# Changing a nanobody against a YopX family protein, step by step

The target is a YopX family protein from Leuconostoc.

Target sequence: MREIKFRAWNSSISVLANVIEIRFNQNSILTDDSKFLWDLNKAVLEQYTGIDDRVGNAVCENDIVEIEYTAGHHEKWDMDTLARIEDYDDVDTIVRGVVHIWPSTGVIINHISSENPEQFVGDYRVPQYLHINRDCIVIGNIHENVDLLVDGTDRISPDDIGNDIHEFLHGGDK

Starting nanobody, numbered sequentially along its chain: QVQLQESGGGLVQAGGSLRLSCAASGNTNNLLWMGWYRQAPGKEREFVAAISWSGRTYYADSVKGRFTISRDNAKNTVYLQMNSLKPEDTAVYYCASLFRGYWGQGTQVTVSS

Nothing here comes from measurement: every structure and every effect on binding is a computed prediction.

## Step 1: N30Y, R56N and L98Q

Together, N30Y, R56N and L98Q produce looser predicted binding than the starting design, our first baseline. The changes touch all three binding loops, adding an aromatic ring in CDR1, removing a positive charge in CDR2 and making a hydrophobic position polar in CDR3. Neither design can be placed reliably on the target, so contacts cannot explain the result. None of the changes is kept.

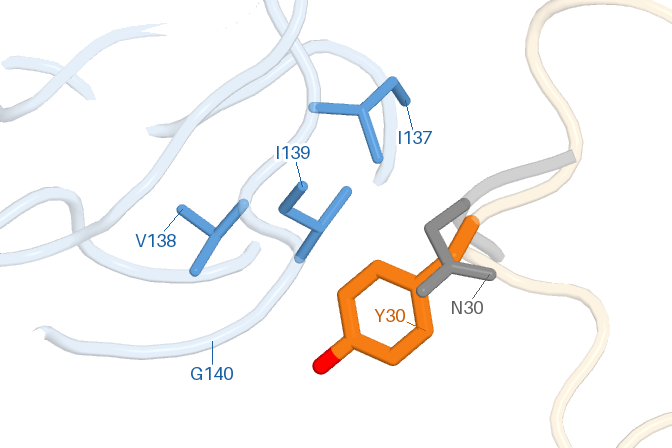
N30Y near target Ile137, Val138 and Ile139, with the old binder laid onto the new pose, the old side chain gray, the new one orange and target residues blue. These views use one predicted model apiece and draw its polar contacts as dashes; only those that persist from model to model count as bonds in the text.

## Step 2: A50L

The A50L variant is predicted to bind the target less avidly than the baseline. A methyl group in CDR2 becomes a larger, branched side chain. It may be hard to accommodate, but the binding geometry is uncertain both before and after, so this is only a guess. The binder keeps Ala50.

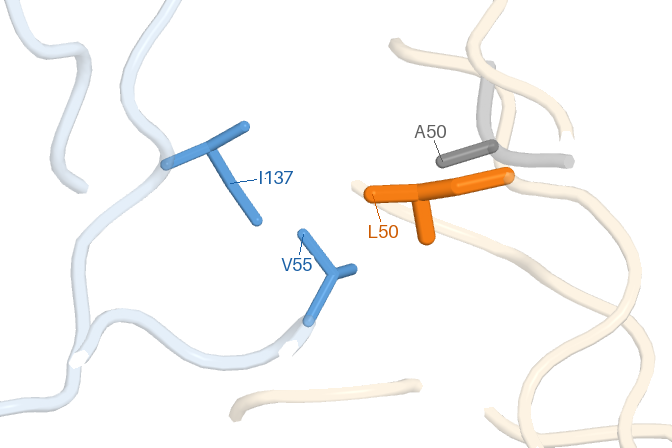
A50L shown with target Val55 and Ile137.

## Step 3: S54Y

Put simply, S54Y is predicted to make this binder stick more tightly. With serine at this CDR2 position, the nanobody has no dependable placement. With tyrosine it has one, and the new ring rests against target Ile94, Glu115 and Asn116. Tyrosine plausibly suits this mixed patch because it offers a broad face to the isoleucine and a polar tip to the neighbouring loop. The S54Y design becomes the baseline.

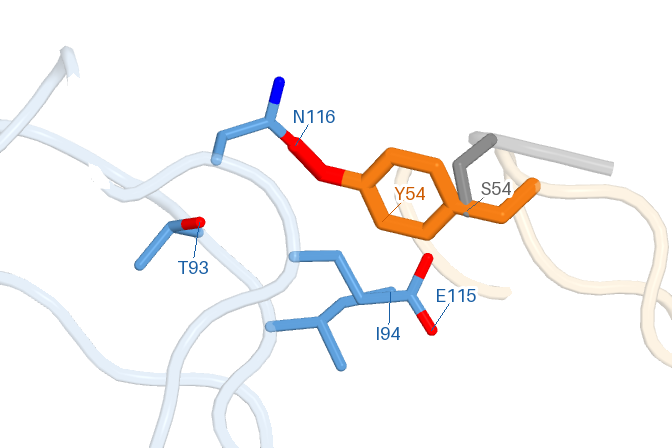
S54Y shown with target Thr93, Ile94, Glu115 and Asn116.

## Step 4: L32P, L98K and F99L

If the binder receives L32P, L98K and F99L, it is expected to bind much less strongly than the baseline. Beforehand, binder Leu32 in CDR1 lies against target Glu68, Asp92, Thr93 and Ile94. In CDR3, Leu98 meets target Ile137, while Phe99 spans target Arg54, Glu68, Asp135, Cys136 and Ile137.

Afterwards, the placement is uncertain. Proline constrains the backbone, lysine brings charge to a hydrophobic contact, and leucine covers less surface than phenylalanine. Any of these could contribute, and all are discarded.

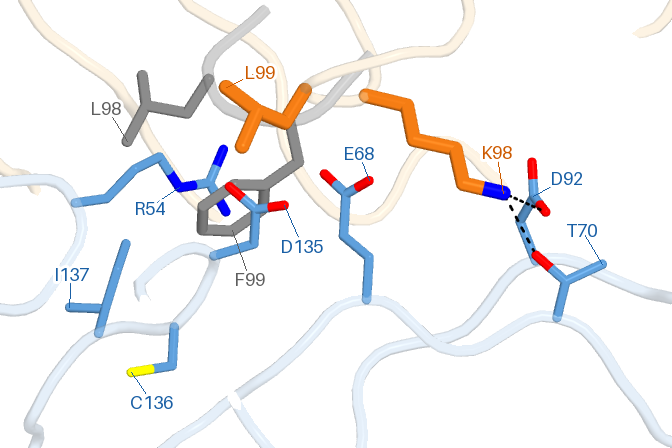
F99L and L98K shown with target Arg54, Glu68, Asp135, Cys136 and Ile137.

## Step 5: L32V, L98K and R100Q

Compared with the baseline, L32V, L98K and R100Q produce far looser predicted binding. Binder Arg100 in CDR3 forms salt bridges with target Glu68 and Asp92, which neutral glutamine cannot reproduce. The other changes shorten the side chain beside target Ile94 and put a charge where leucine meets target Ile137. No trustworthy arrangement emerges, and the three effects cannot be separated. The baseline stands.

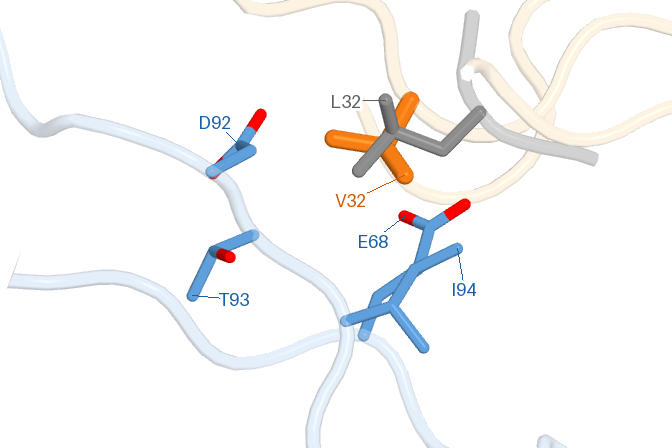
L32V shown with target Glu68, Asp92, Thr93 and Ile94.

## Step 6: Y54H

The Y54H variant is predicted to bind less avidly than the baseline. Histidine is still aromatic, but it is smaller and more polar than tyrosine, and may cover target Ile94, Glu115 and Asn116 less well. Since the variant's position on the target is unclear, this reading rests on the old contacts. Binder Tyr54 stays.

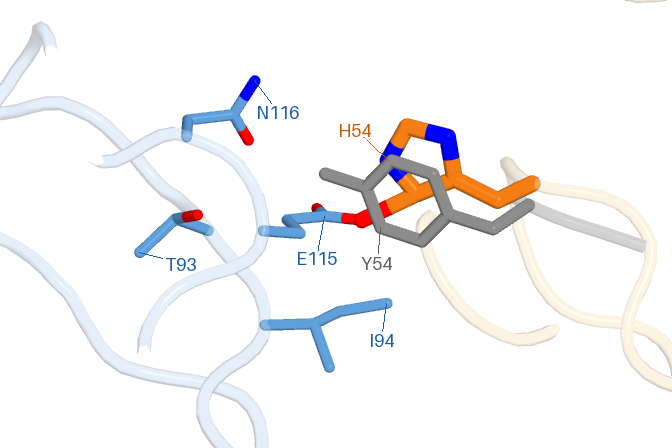
Y54H shown with target Thr93, Ile94, Glu115 and Asn116.

## Step 7: F99Y

In the prediction, F99Y makes the binder stick far less tightly than the baseline. The only addition is a hydroxyl, on the ring that lies among target Arg54, Glu68 and Asp135 to Ile137, yet the complex is no longer well defined. Perhaps the site lacks room for it, or buries it without a hydrogen-bond partner. Even a conservative change can be costly at a closely surrounded position. The binder retains Phe99.

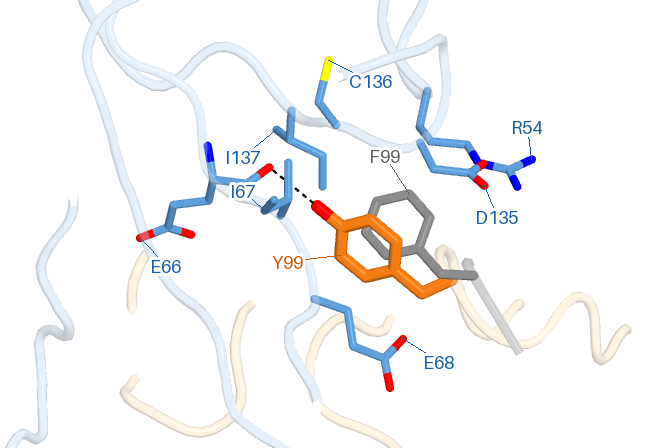
F99Y shown with target Arg54, Glu66, Ile67, Glu68 and Asp135 to Ile137.

## Step 8: R56K

With R56K, the binder is expected to bind less strongly than the baseline. Binder Arg56 leans on target Ile139 and sits close to the like charge of target Arg96. Lysine preserves the positive charge, but the variant cannot be positioned with confidence. Charge alone therefore seems insufficient, and arginine's reach or flat guanidinium group may matter. The change is dropped.

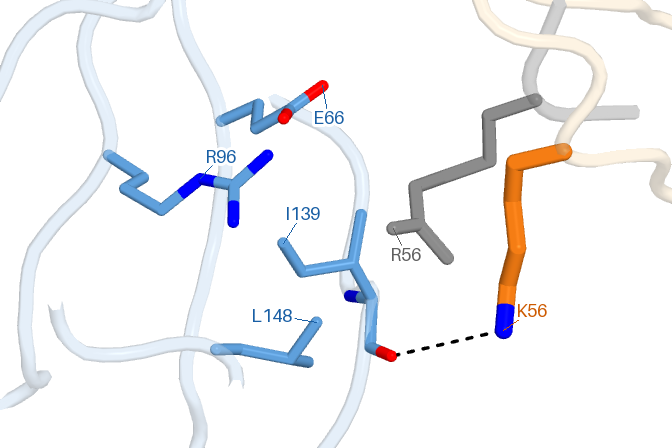
R56K shown with target Glu66, Arg96, Ile139 and Leu148.

## Step 9: Y54R

Y54R produces much looser predicted binding than the baseline. One might expect arginine to pair with target Glu115, but no reliable structure supports that idea. The binder gives up the aromatic ring lying on target Ile94, and a flexible, charged side chain is apparently a poor substitute. Tyrosine remains.

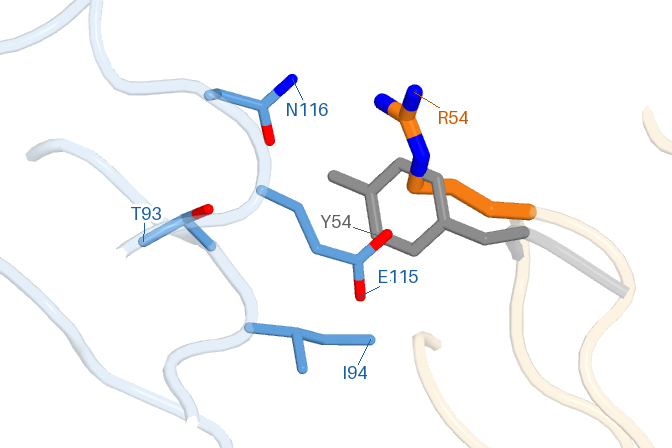
Y54R shown with target Thr93, Ile94, Glu115 and Asn116.

## Step 10: L32M, Y54F and R56F

The variant carrying L32M, Y54F and R56F is expected to bind far less avidly than the baseline. It has a more flexible side chain where leucine meets target Asp92 to Ile94, no hydroxyl on the ring that meets target Asn116, and no charge where arginine neighbours target Arg96. Any relief of repulsion does not rescue the combination, whose binding mode is unresolved. We cannot blame one change, and none is carried forward.

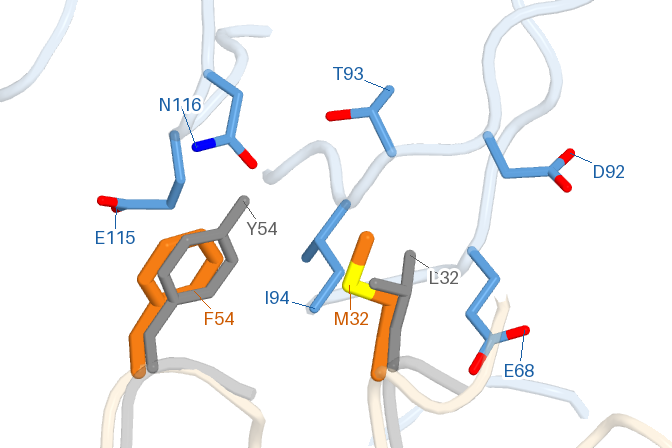
L32M and Y54F shown with target Glu68, Asp92, Thr93, Ile94, Glu115 and Asn116.

## Step 11: L32D

Put simply, L32D is predicted to make the binder stick much less tightly than the baseline. Binder Leu32 touches target Thr93 and Ile94 as well as two acids, Glu68 and Asp92. Aspartate in the same place would sacrifice hydrophobic contact and probably be repelled by both acids. The variant has no convincing fit to the target, and leucine stays.

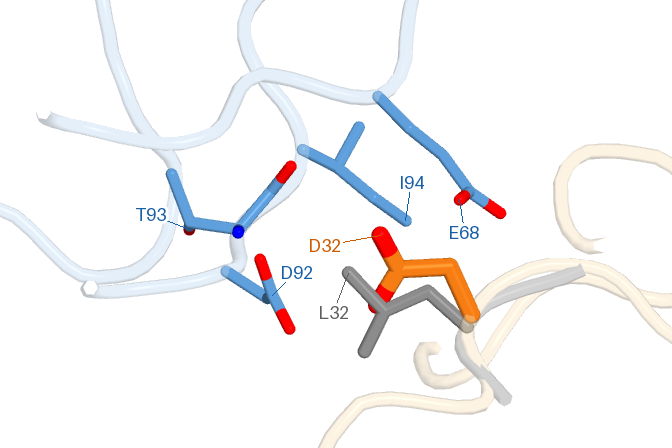
L32D, with the variant laid onto the earlier design's pose, beside target Glu68, Asp92, Thr93 and Ile94.

## Step 12: Y54D

If the binder is changed by Y54D, it is expected to bind less strongly than the baseline. Aspartate is probably too short to replace the ring's contact with target Ile94 and Asn116, and it shares the charge of target Glu115. Its own contacts cannot be established. Both charges now fare worse than tyrosine here, suggesting that a large neutral ring is what counts. The baseline is unchanged.

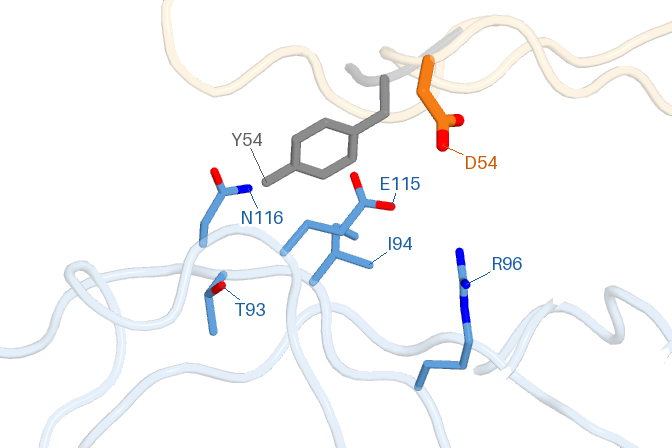
Y54D shown with target Ile94, Arg96, Glu115 and Asn116.

## Step 13: R56T

Relative to the baseline, R56T produces far looser modelled binding. Threonine removes the like-charge pairing with target Arg96, but it may be too short to reach target Ile139, and the placement becomes doubtful. The loss is larger than with lysine, consistent with length and charge both contributing. A residue with one unfavourable neighbour can still be useful overall, and binder Arg56 is kept.

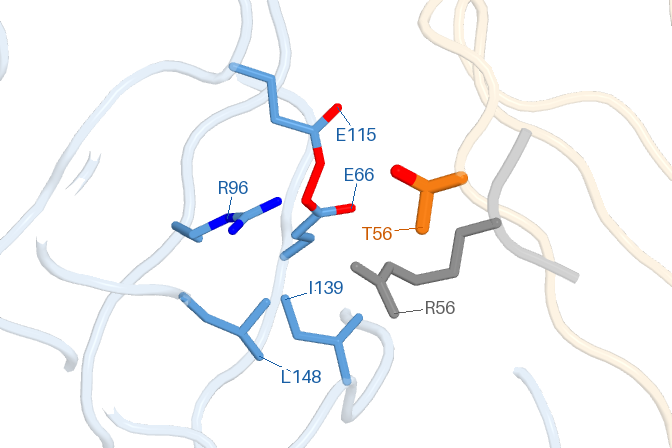
R56T shown with target Glu66, Arg96, Glu115, Ile139 and Leu148.

## Step 14: R100V

The R100V variant is predicted to bind much less avidly than the baseline. Short, uncharged valine cannot form the salt bridges to target Glu68 and Asp92, and the nanobody loses its well-defined position. Unlike step 5, this step isolates binder Arg100, giving better grounds to infer that its charge pairing matters. Arginine is retained.

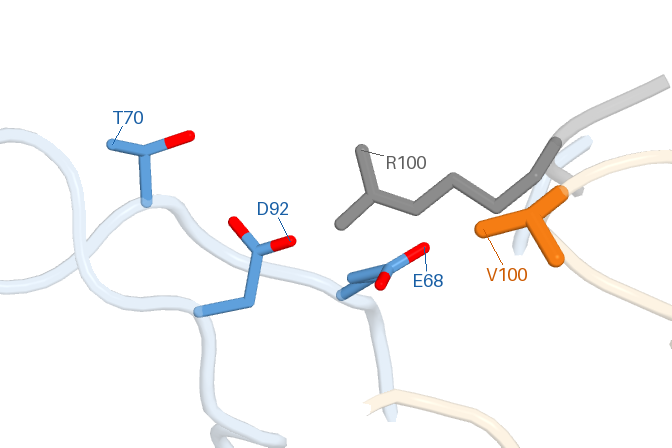
R100V shown with target Glu68, Thr70 and Asp92.

## Step 15: L98F

L98F is predicted to make the binder stick far less tightly than the baseline. Binder Leu98 contacts target Ile137, whereas the contacts of phenylalanine cannot be assigned reliably. Both side chains are hydrophobic, so shape is the likelier problem: a rigid ring may crowd the interface or disturb CDR3. The change is set aside.

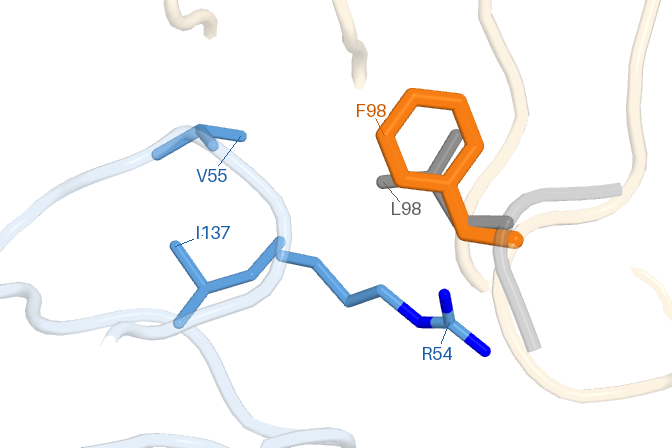
L98F shown with target Arg54, Val55 and Ile137.

## Step 16: Y58F

With Y58F, the binder is expected to bind more strongly than the baseline. Tyr58 in CDR2 touches target Val55 and Ile137, while phenylalanine lies along the target strand formed by Ile137, Val138 and Ile139. Losing the hydroxyl plausibly lets the ring settle on this hydrophobic stretch without stripping water from a polar group. The baseline now carries S54Y and Y58F.

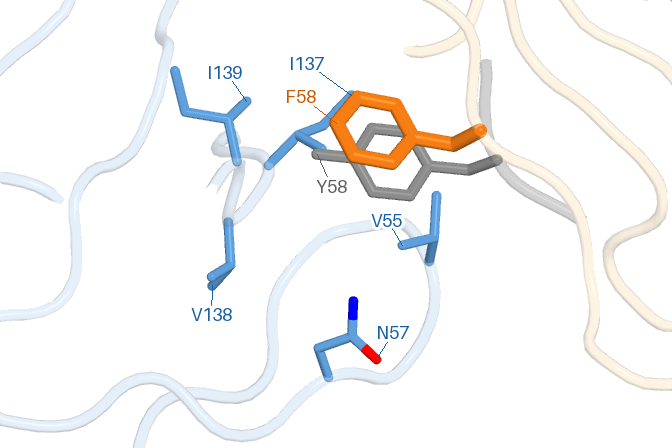
Y58F shown with target Val55, Asn57, Ile137, Val138 and Ile139.

## Step 17: N30S, F58V and L98I

Together, N30S, F58V and L98I produce much tighter predicted binding than the baseline. Binder Asn30 rests on target Asp92, whereas serine only grazes target Glu68 and Asp92. Binder Val58 keeps the contact with target Ile137 but gives up Val138 and Ile139. Binder Ile98 preserves the backbone hydrogen bond that leucine makes to target Arg54, while its packing shifts from target Ile137 to Arg54 and Val55.

The unchanged binder Trp33 also gains a hydrogen bond to target Glu66 and contact with target Ile139. Smaller or reshaped side chains may let the whole surface seat better, though no single change can take the credit. All three are kept.

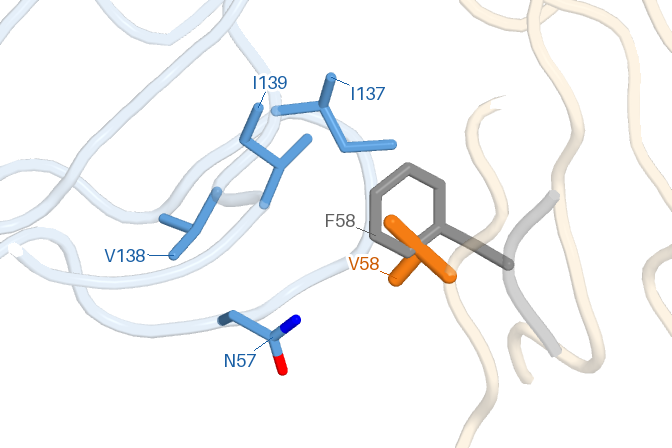
F58V shown with target Asn57, Ile137, Val138 and Ile139.

## The resulting design

The best design carries N30S, S54Y, Y58V and L98I relative to the start. It is predicted to bind far more strongly than the starting nanobody, through a confidently modelled interface.

Final sequence: QVQLQESGGGLVQAGGSLRLSCAASGNTNSLLWMGWYRQAPGKEREFVAAISWYGRTVYADSVKGRFTISRDNAKNTVYLQMNSLKPEDTAVYYCASIFRGYWGQGTQVTVSS

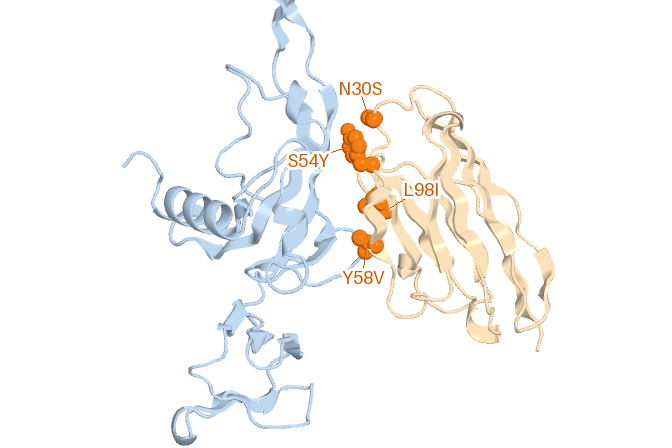
The whole final complex, with the target pale blue, the binder pale orange and the side chains that differ from the start as orange spheres.

## What this target wants from a binder

The predictions favor hydrophobic cover for the target's strand residues Ile94, Ile137 and Ile139. Binder Leu32, Trp33 and Phe99 supply much of it, and Trp33 adds a hydrogen bond to target Glu66 and a backbone one to Glu68. At binder position 54 they favor tyrosine, which in the final design both covers target Ile94 and hydrogen-bonds to Asn116. Framework Phe47 rests on target Val55, although neither it nor binder Trp33 is tested by a change.

They also favor two arginines facing the target's acids. Binder Arg100 pairs with target Glu68 and Asp92, and in the final design binder Arg56 pairs with target Glu66 despite the nearby Arg96. Binder position 58 appears to suit a nonpolar side chain, and position 98 a branched aliphatic one, with Ser30, Val58 and Ile98 supported only as a set.

On the binder, the predictions argue against an acid at position 32, histidine or a charge at 54, and replacing either arginine. They likewise discourage an aromatic ring at 98 and even one added hydroxyl at 99.